Engineer: A tryptophan sits on a helix in this site, near a proline-rich loop. The target is an HTH arsR-type domain-containing protein.

Its sequence: MPHVSRRRLNQETFDKIFQKLISVLEYAQRKNKFTSVLEEILTATEKIMLAKRVAIVLLLLGDIPQHRISEALIVSPTTVSKMSLQVEIGKYDSIKNISKKEKIDLEKIIWLLLTAGGVLPPRAGGRYWRGKGFKAFLEN

The starting minibinder: DLEREAIRFYERTKREDPEFGERYLRMLEEFERWMREMGYSPDSPEGRELYRNFLAIMALLRSLWKKR

In silico complex, binder last:
Amino acid sequence: MPHVSRRRLNQETFDKIFQKLISVLEYAQRKNKFTSVLEEILTATEKIMLAKRVAIVLLLLGDIPQHRISEALIVSPTTVSKMSLQVEIGKYDSIKNISKKEKIDLEKIIWLLLTAGGVLPPRAGGRYWRGKGFKAFLEN
Amino acid sequence: DLEREAIRFYERTKREDPEFGERYLRMLEEFERWMREMGYSPDSPEGRELYRNFLAIMALLRSLWKKR
Repeated sequence: MPHVSRRRLNQETFDKIFQKLISVLEYAQRKNKFTSVLEEILTATEKIMLAKRVAIVLLLLGDIPQHRISEALIVSPTTVSKMSLQVEIGKYDSIKNISKKEKIDLEKIIWLLLTAGGVLPPRAGGRYWRGKGFKAFLEN
Repeated sequence: DLEREAIRFYERTKREDPEFGERYLRMLEEFERWMREMGYSPDSPEGRELYRNFLAIMALLRSLWKKR
């Protein structure tokens, strides 16, 4: 079975669907609804996964050892290793440029993931922590 | 057991970098207060996992601190 042939067909269809998503998000941005639309189309798990993916990239760009990233964010070592290679080949250069420009505070991001993203206390009953962490992020 | 590891981590980091050691101690106190408020025993399976995750996060934050 030629996996390559199926991959090409799925890729073209995926690209069309993805462009429609981009169009919806661009319209939402112009209407000050970007966050609302994103929250509507993502599950809680998907939001956590996307936040972790960005955090992993930023930590790798900061030369944090892969095992510390895997343990702290509760992500497989294989995922971190794969993403490390992707950083090296330039896949995340847009995020890299943004991180240089915006002076992103990695400590705040890690703290937010722990409280709002369910990595530590929130997973174990953290409605209280989730509220305080999210508020702290918004105010700093 | 993991409580003692948290204390040993504090003693090591305070010796190596007193400023981070003070930051770590405050974070540990907040974490332990939260565990008591939620009813987690440090000796329970859930409590031990929470301590392990806390220590992993502090090690990561220590690494970020060294990059400053």

Analyst: That tryptophan is the target's W111. The binder's third helix lies across target residues including A72, I110 and L114, while its second reaches the target's E107 and P121. All structures and outcomes here are computed, not measured.

Engineer: The first swap is S63->E, in binder helix 3, where serine hydrogen-bonds to target R68. What happens?

Analyst: It is predicted to strengthen binding and becomes the incumbent, the design that further swaps build on. Glutamate trades that bond for packing against target I64 and P65, probably through its longer reach.

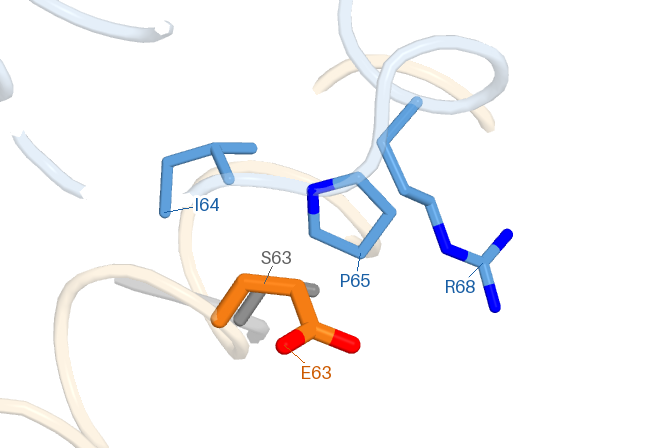
S63->E beside target I64, P65 and R68, with the old side chain gray, the new one orange and target residues blue. Throughout, dashed lines are the polar contacts of just the one model drawn; a bond that most other predictions lack is treated as absent in the text.

Engineer: Next come M27->Y in helix 2 and I57->V in helix 3. Methionine touches target W111, and isoleucine target A72 and L114.

Analyst: Predicted binding strengthens greatly, and both stay. In a shifted pose, tyrosine keeps W111 and hydrogen-bonds to target E107, while valine adds target I110. A ring tipped with a hydroxyl plausibly suits neighbouring tryptophan and glutamate, though neither swap is isolated.

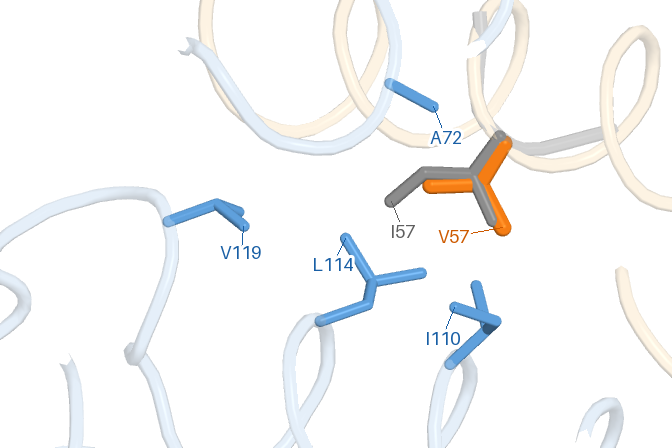
I57->V with target A72, I110, L114 and V119.

Engineer: What about A59->Q, where helix 3 rests against target R68?

Analyst: That is predicted to weaken binding, so the incumbent stands. Glutamine keeps the packing and adds a hydrogen bond to R68, which leaves the setback unexplained.

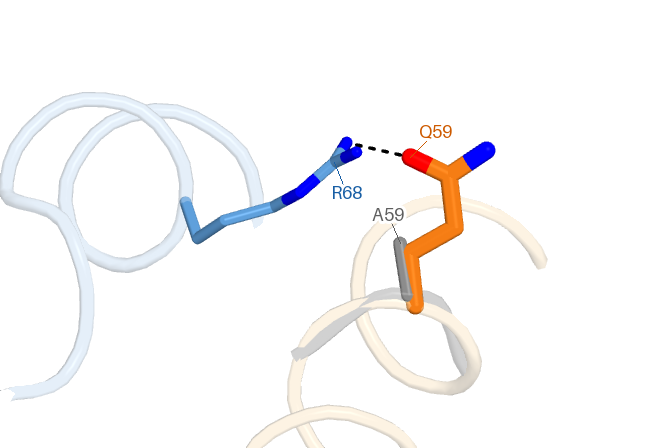
A59->Q with target R68.

Engineer: And L61->F with L64->I, further along that helix? The first leucine touches target E107 and I110, the second target L59, I64 and L106.

Analyst: Predicted binding is essentially unchanged, and neither is kept. The pose moves, with phenylalanine gaining target W111 and isoleucine losing target L106. Gain and loss may cancel.

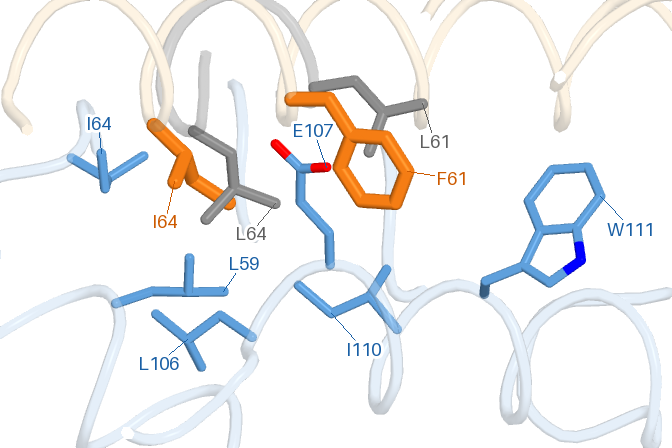
L61->F and L64->I with target L59, I64, L106, E107, I110 and W111.

Engineer: F54->M replaces a helix 3 ring that lies against target W111.

Analyst: The swap is predicted to weaken binding and is dropped. Methionine meets target L114 instead, suggesting that a flexible chain substitutes poorly for ring-against-ring packing.

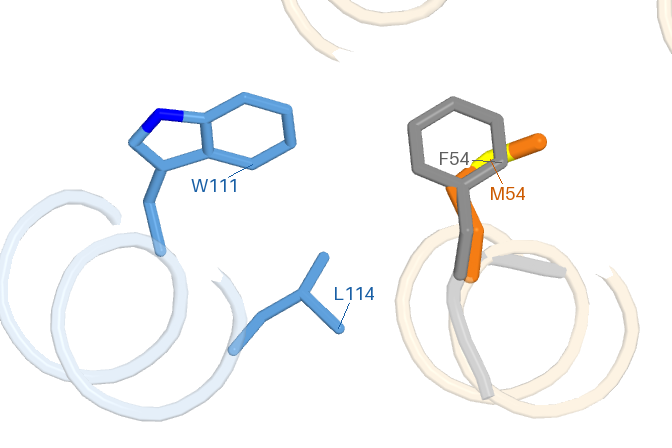
F54->M with target W111 and L114.

Engineer: This step combines T13->V, A59->Q and L61->F. The helix 1 threonine has no lasting target contact, alanine touches target R68, and leucine target E107 and I110.

Analyst: Together they are predicted to strengthen binding, and all join the incumbent. Glutamine packs against R68 and phenylalanine adds target W111. A shift brings binder W34, L50 and F54 against target P121, V119 and L120, respectively. That nonpolar loop contact may help, but no single swap earns the credit, and glutamine alone was unfavorable.

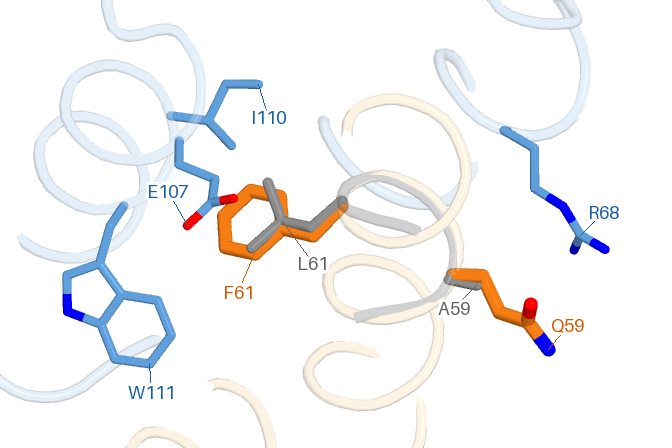
L61->F and A59->Q with target R68, E107, I110 and W111.

Engineer: How about L2->E, K14->R and L64->I? The first two sit in helix 1 without steady partners, while binder L64 touches target L59, I64 and L106.

Analyst: Binding is predicted to stay level, so the incumbent remains. Isoleucine again loses L106, and the helix 1 positions stay unengaged. The pose trades some loop contacts for target W111 and T115, perhaps an even exchange.

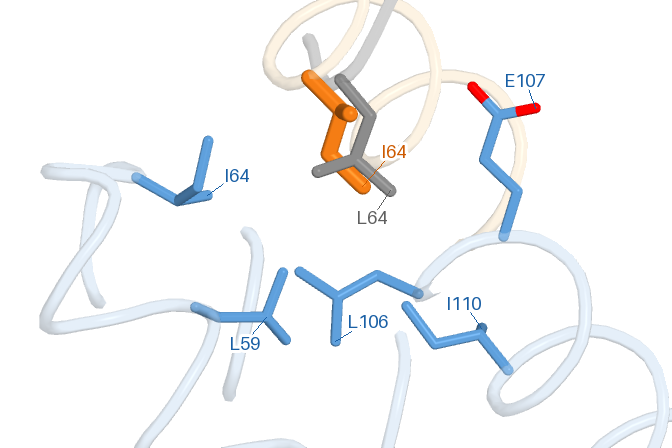
L64->I with target L59, I64, L106, E107 and I110.

Engineer: Now Q59->R, L60->I and L64->I. Glutamine touches target R68, binder L60 nestles among target L59, I64, R68, I69, A72 and I110, and binder L64 has the same partners as before.

Analyst: This set is predicted to weaken binding and is discarded. Arginine puts positive charge beside R68. As the pose shifts, binder I60 loses target I69 and I110, and binder I64 retains only target L106. Repulsion and the poorer fit of side chains branched near the backbone could both contribute.

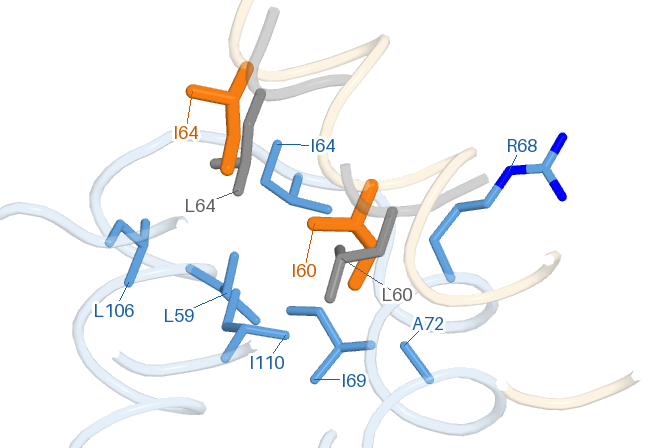
L60->I and L64->I with target L59, I64, R68, I69, A72, L106 and I110.

Engineer: What of R12->E, Y40->F and L64->I? Neither the helix 1 arginine nor the loop tyrosine steadily touches the target, and leucine still meets target L59, I64 and L106.

Analyst: The prediction is stronger binding, making this the incumbent. Phenylalanine reaches target W129, binder E49 gains a salt bridge to target R130, and binder E12 has no steady partner. Isoleucine gives up L106. Since it featured in no earlier gain, the new loop contacts seem the likelier explanation.

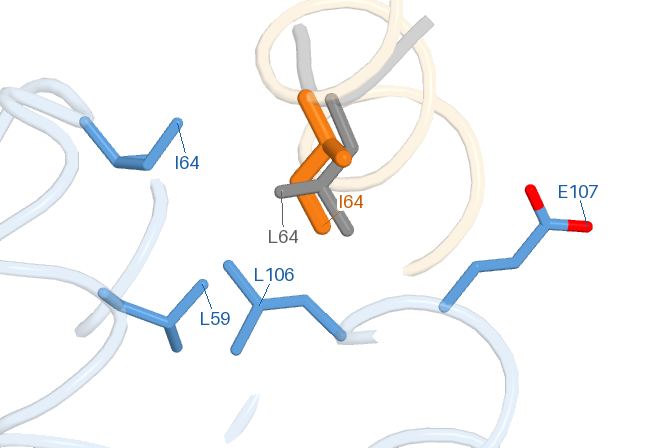
L64->I with target L59, I64, L106 and E107.

Engineer: Next are Y27->M, F31->V and L50->F. Tyrosine engages target E107 and W111, the helix 2 phenylalanine target P121, and the helix 3 leucine target W129.

Analyst: They are predicted to weaken binding sharply, and none stays. Methionine keeps only W111, valine merely grazes that tryptophan, and the new phenylalanine meets target L120 and P121. Losing tyrosine's hydrogen bond and the bridge to target R130 may account for part of the drop.

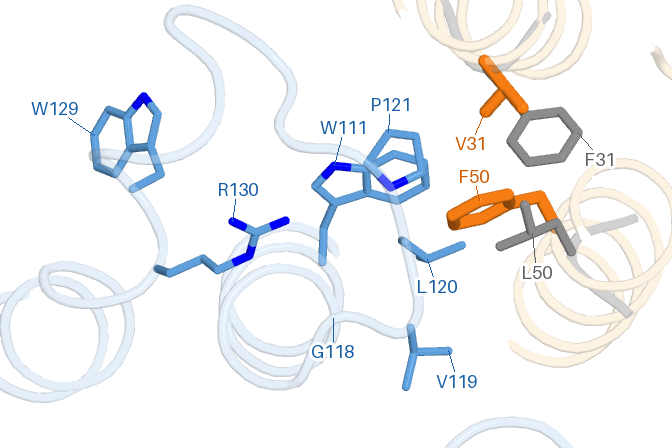
L50->F and F31->V with target residues including W111, L120, P121 and W129.

Engineer: And K14->R alone, at a position without steady target contact?

Analyst: No real change in binding is predicted, so lysine stays. Arginine preserves the charge and finds no partner either, presumably leaving the interface undisturbed.

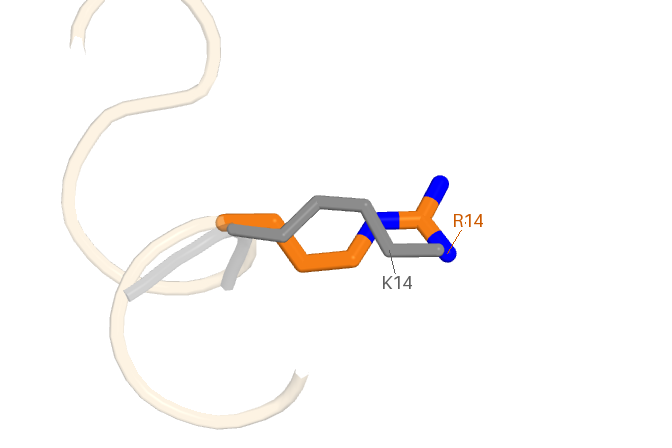
K14->R, with no target residue near enough to draw.

Engineer: Consider Y24->F, W34->R and F61->L. In helix 2, tyrosine has no regular partner and tryptophan lies against target P121 and P122. Binder F61 touches target E107, I110 and W111.

Analyst: Predicted binding weakens, and the incumbent holds. The pose shifts, arginine leaves the prolines for target T115, leucine loses W111, and binder F24 remains unengaged. Aromatic faces pack well against proline and tryptophan, so their removal is a plausible cause.

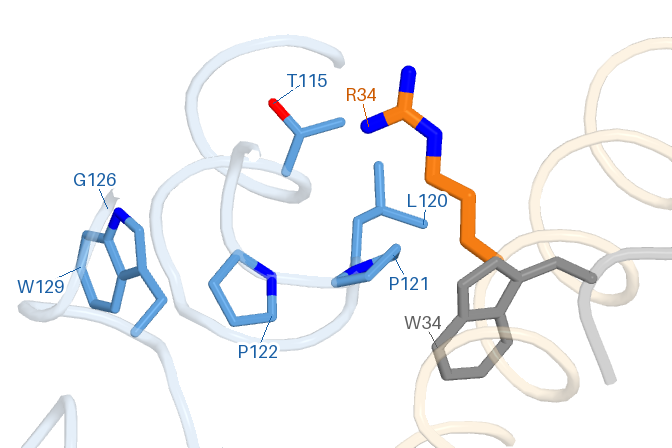
W34->R with target T115, L120, P121, P122, G126 and W129.

Engineer: What about E49->A, N53->M and L60->R, all in helix 3? Glutamate pairs with target R130, asparagine touches target V119, and leucine sits among target L59, R68, I69 and A72.

Analyst: These are predicted to weaken binding greatly and are set aside. No reliable pose emerges, so new contacts are unknown. Forcing arginine into a largely nonpolar pocket beside R68 is one suspect, and removing the salt bridge another.

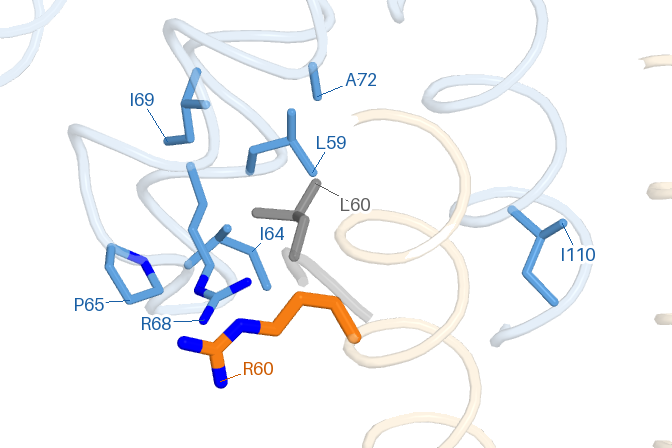
L60->R with target L59, I64, P65, R68, I69, A72 and I110.

Engineer: Then E49->D, F61->E and K67->E. Glutamate bridges to target R130, phenylalanine touches target E107, I110 and W111, and lysine, late in helix 3, hydrogen-bonds to the backbone of target D63.

Analyst: Much weaker binding is predicted, so nothing carries forward. The binder cannot be placed with confidence. The new glutamates might be repelled by target E107 and D63, and aspartate might fall short of R130.

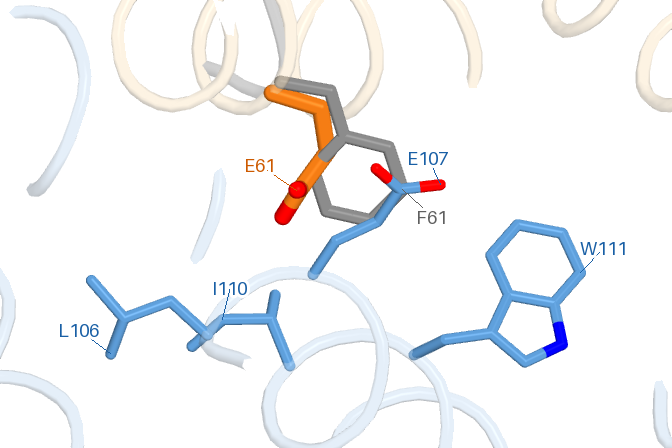
F61->E, with the variant laid onto the earlier design's pose, beside target L106, E107, I110 and W111.

Engineer: How do E30->Y, F61->L and I64->Y fare? The helix 2 glutamate pairs with target R123, phenylalanine has those same partners, and binder I64 touches target L59 and I64.

Analyst: Predicted binding weakens markedly, leaving the incumbent in place. In a shifted pose, binder Y30 meets target W111 and T115, leucine loses W111, and binder Y64 touches only target L106. The bridges to target R123 and R130 vanish, and the new packing apparently cannot compensate.

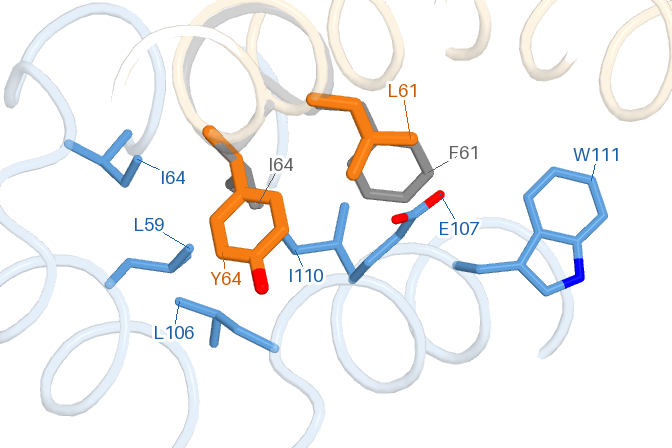
I64->Y and F61->L with target L59, I64, L106, E107, I110 and W111.

Engineer: And Y27->M, L50->P and Q59->G? Tyrosine engages target E107 and W111, leucine target W129, and glutamine target R68.

Analyst: This step is predicted to weaken binding severely and is not kept. The pose moves and methionine loses E107, while proline only brushes target P122 and glycine scarcely reaches R68. Proline and glycine may also destabilize helix 3.

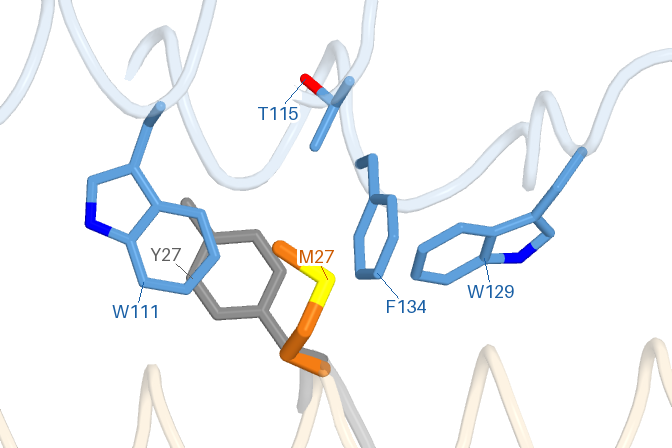
Y27->M, with the old binder laid onto the new pose, beside target W111, T115, W129 and F134.

Engineer: Which design comes out best?

Analyst: The incumbent carrying R12->E, T13->V, M27->Y, Y40->F, I57->V, A59->Q, L61->F, S63->E and L64->I. Its interface is confidently modelled, and it is predicted to bind far more strongly than the start.

Its sequence: DLEREAIRFYEEVKREDPEFGERYLRYLEEFERWMREMGFSPDSPEGRELYRNFLAVMQLFREIWKKR

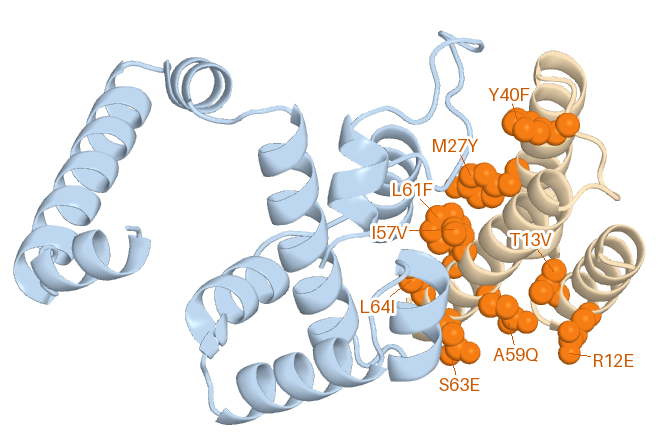
The final complex, with the target pale blue, the binder pale orange and side chains that differ from the start as orange spheres.

Engineer: So what does this target want from a binder?

Analyst: The predictions favor a nonpolar face on helix 3, with binder V57 against target L114, and binder L60 among target L59, I69 and A72. They favor aromatics around target W111, supplied by binder F61 and Y27, whose hydroxyl can also bond to target E107. Binder F31, W34 and F40 suit the target loop's prolines and W129.

Around that core, the favored design pairs binder E30 and E49 with target R123 and R130, and binder R23 with target E107, while glutamate outdoes serine at binder position 63. Most swaps come in groups, so individual roles remain inferences. The predictions argue against stripping the interface rings, putting charge at binder positions 60 or 61, adding positive charge beside target R68, or placing proline and glycine within helix 3.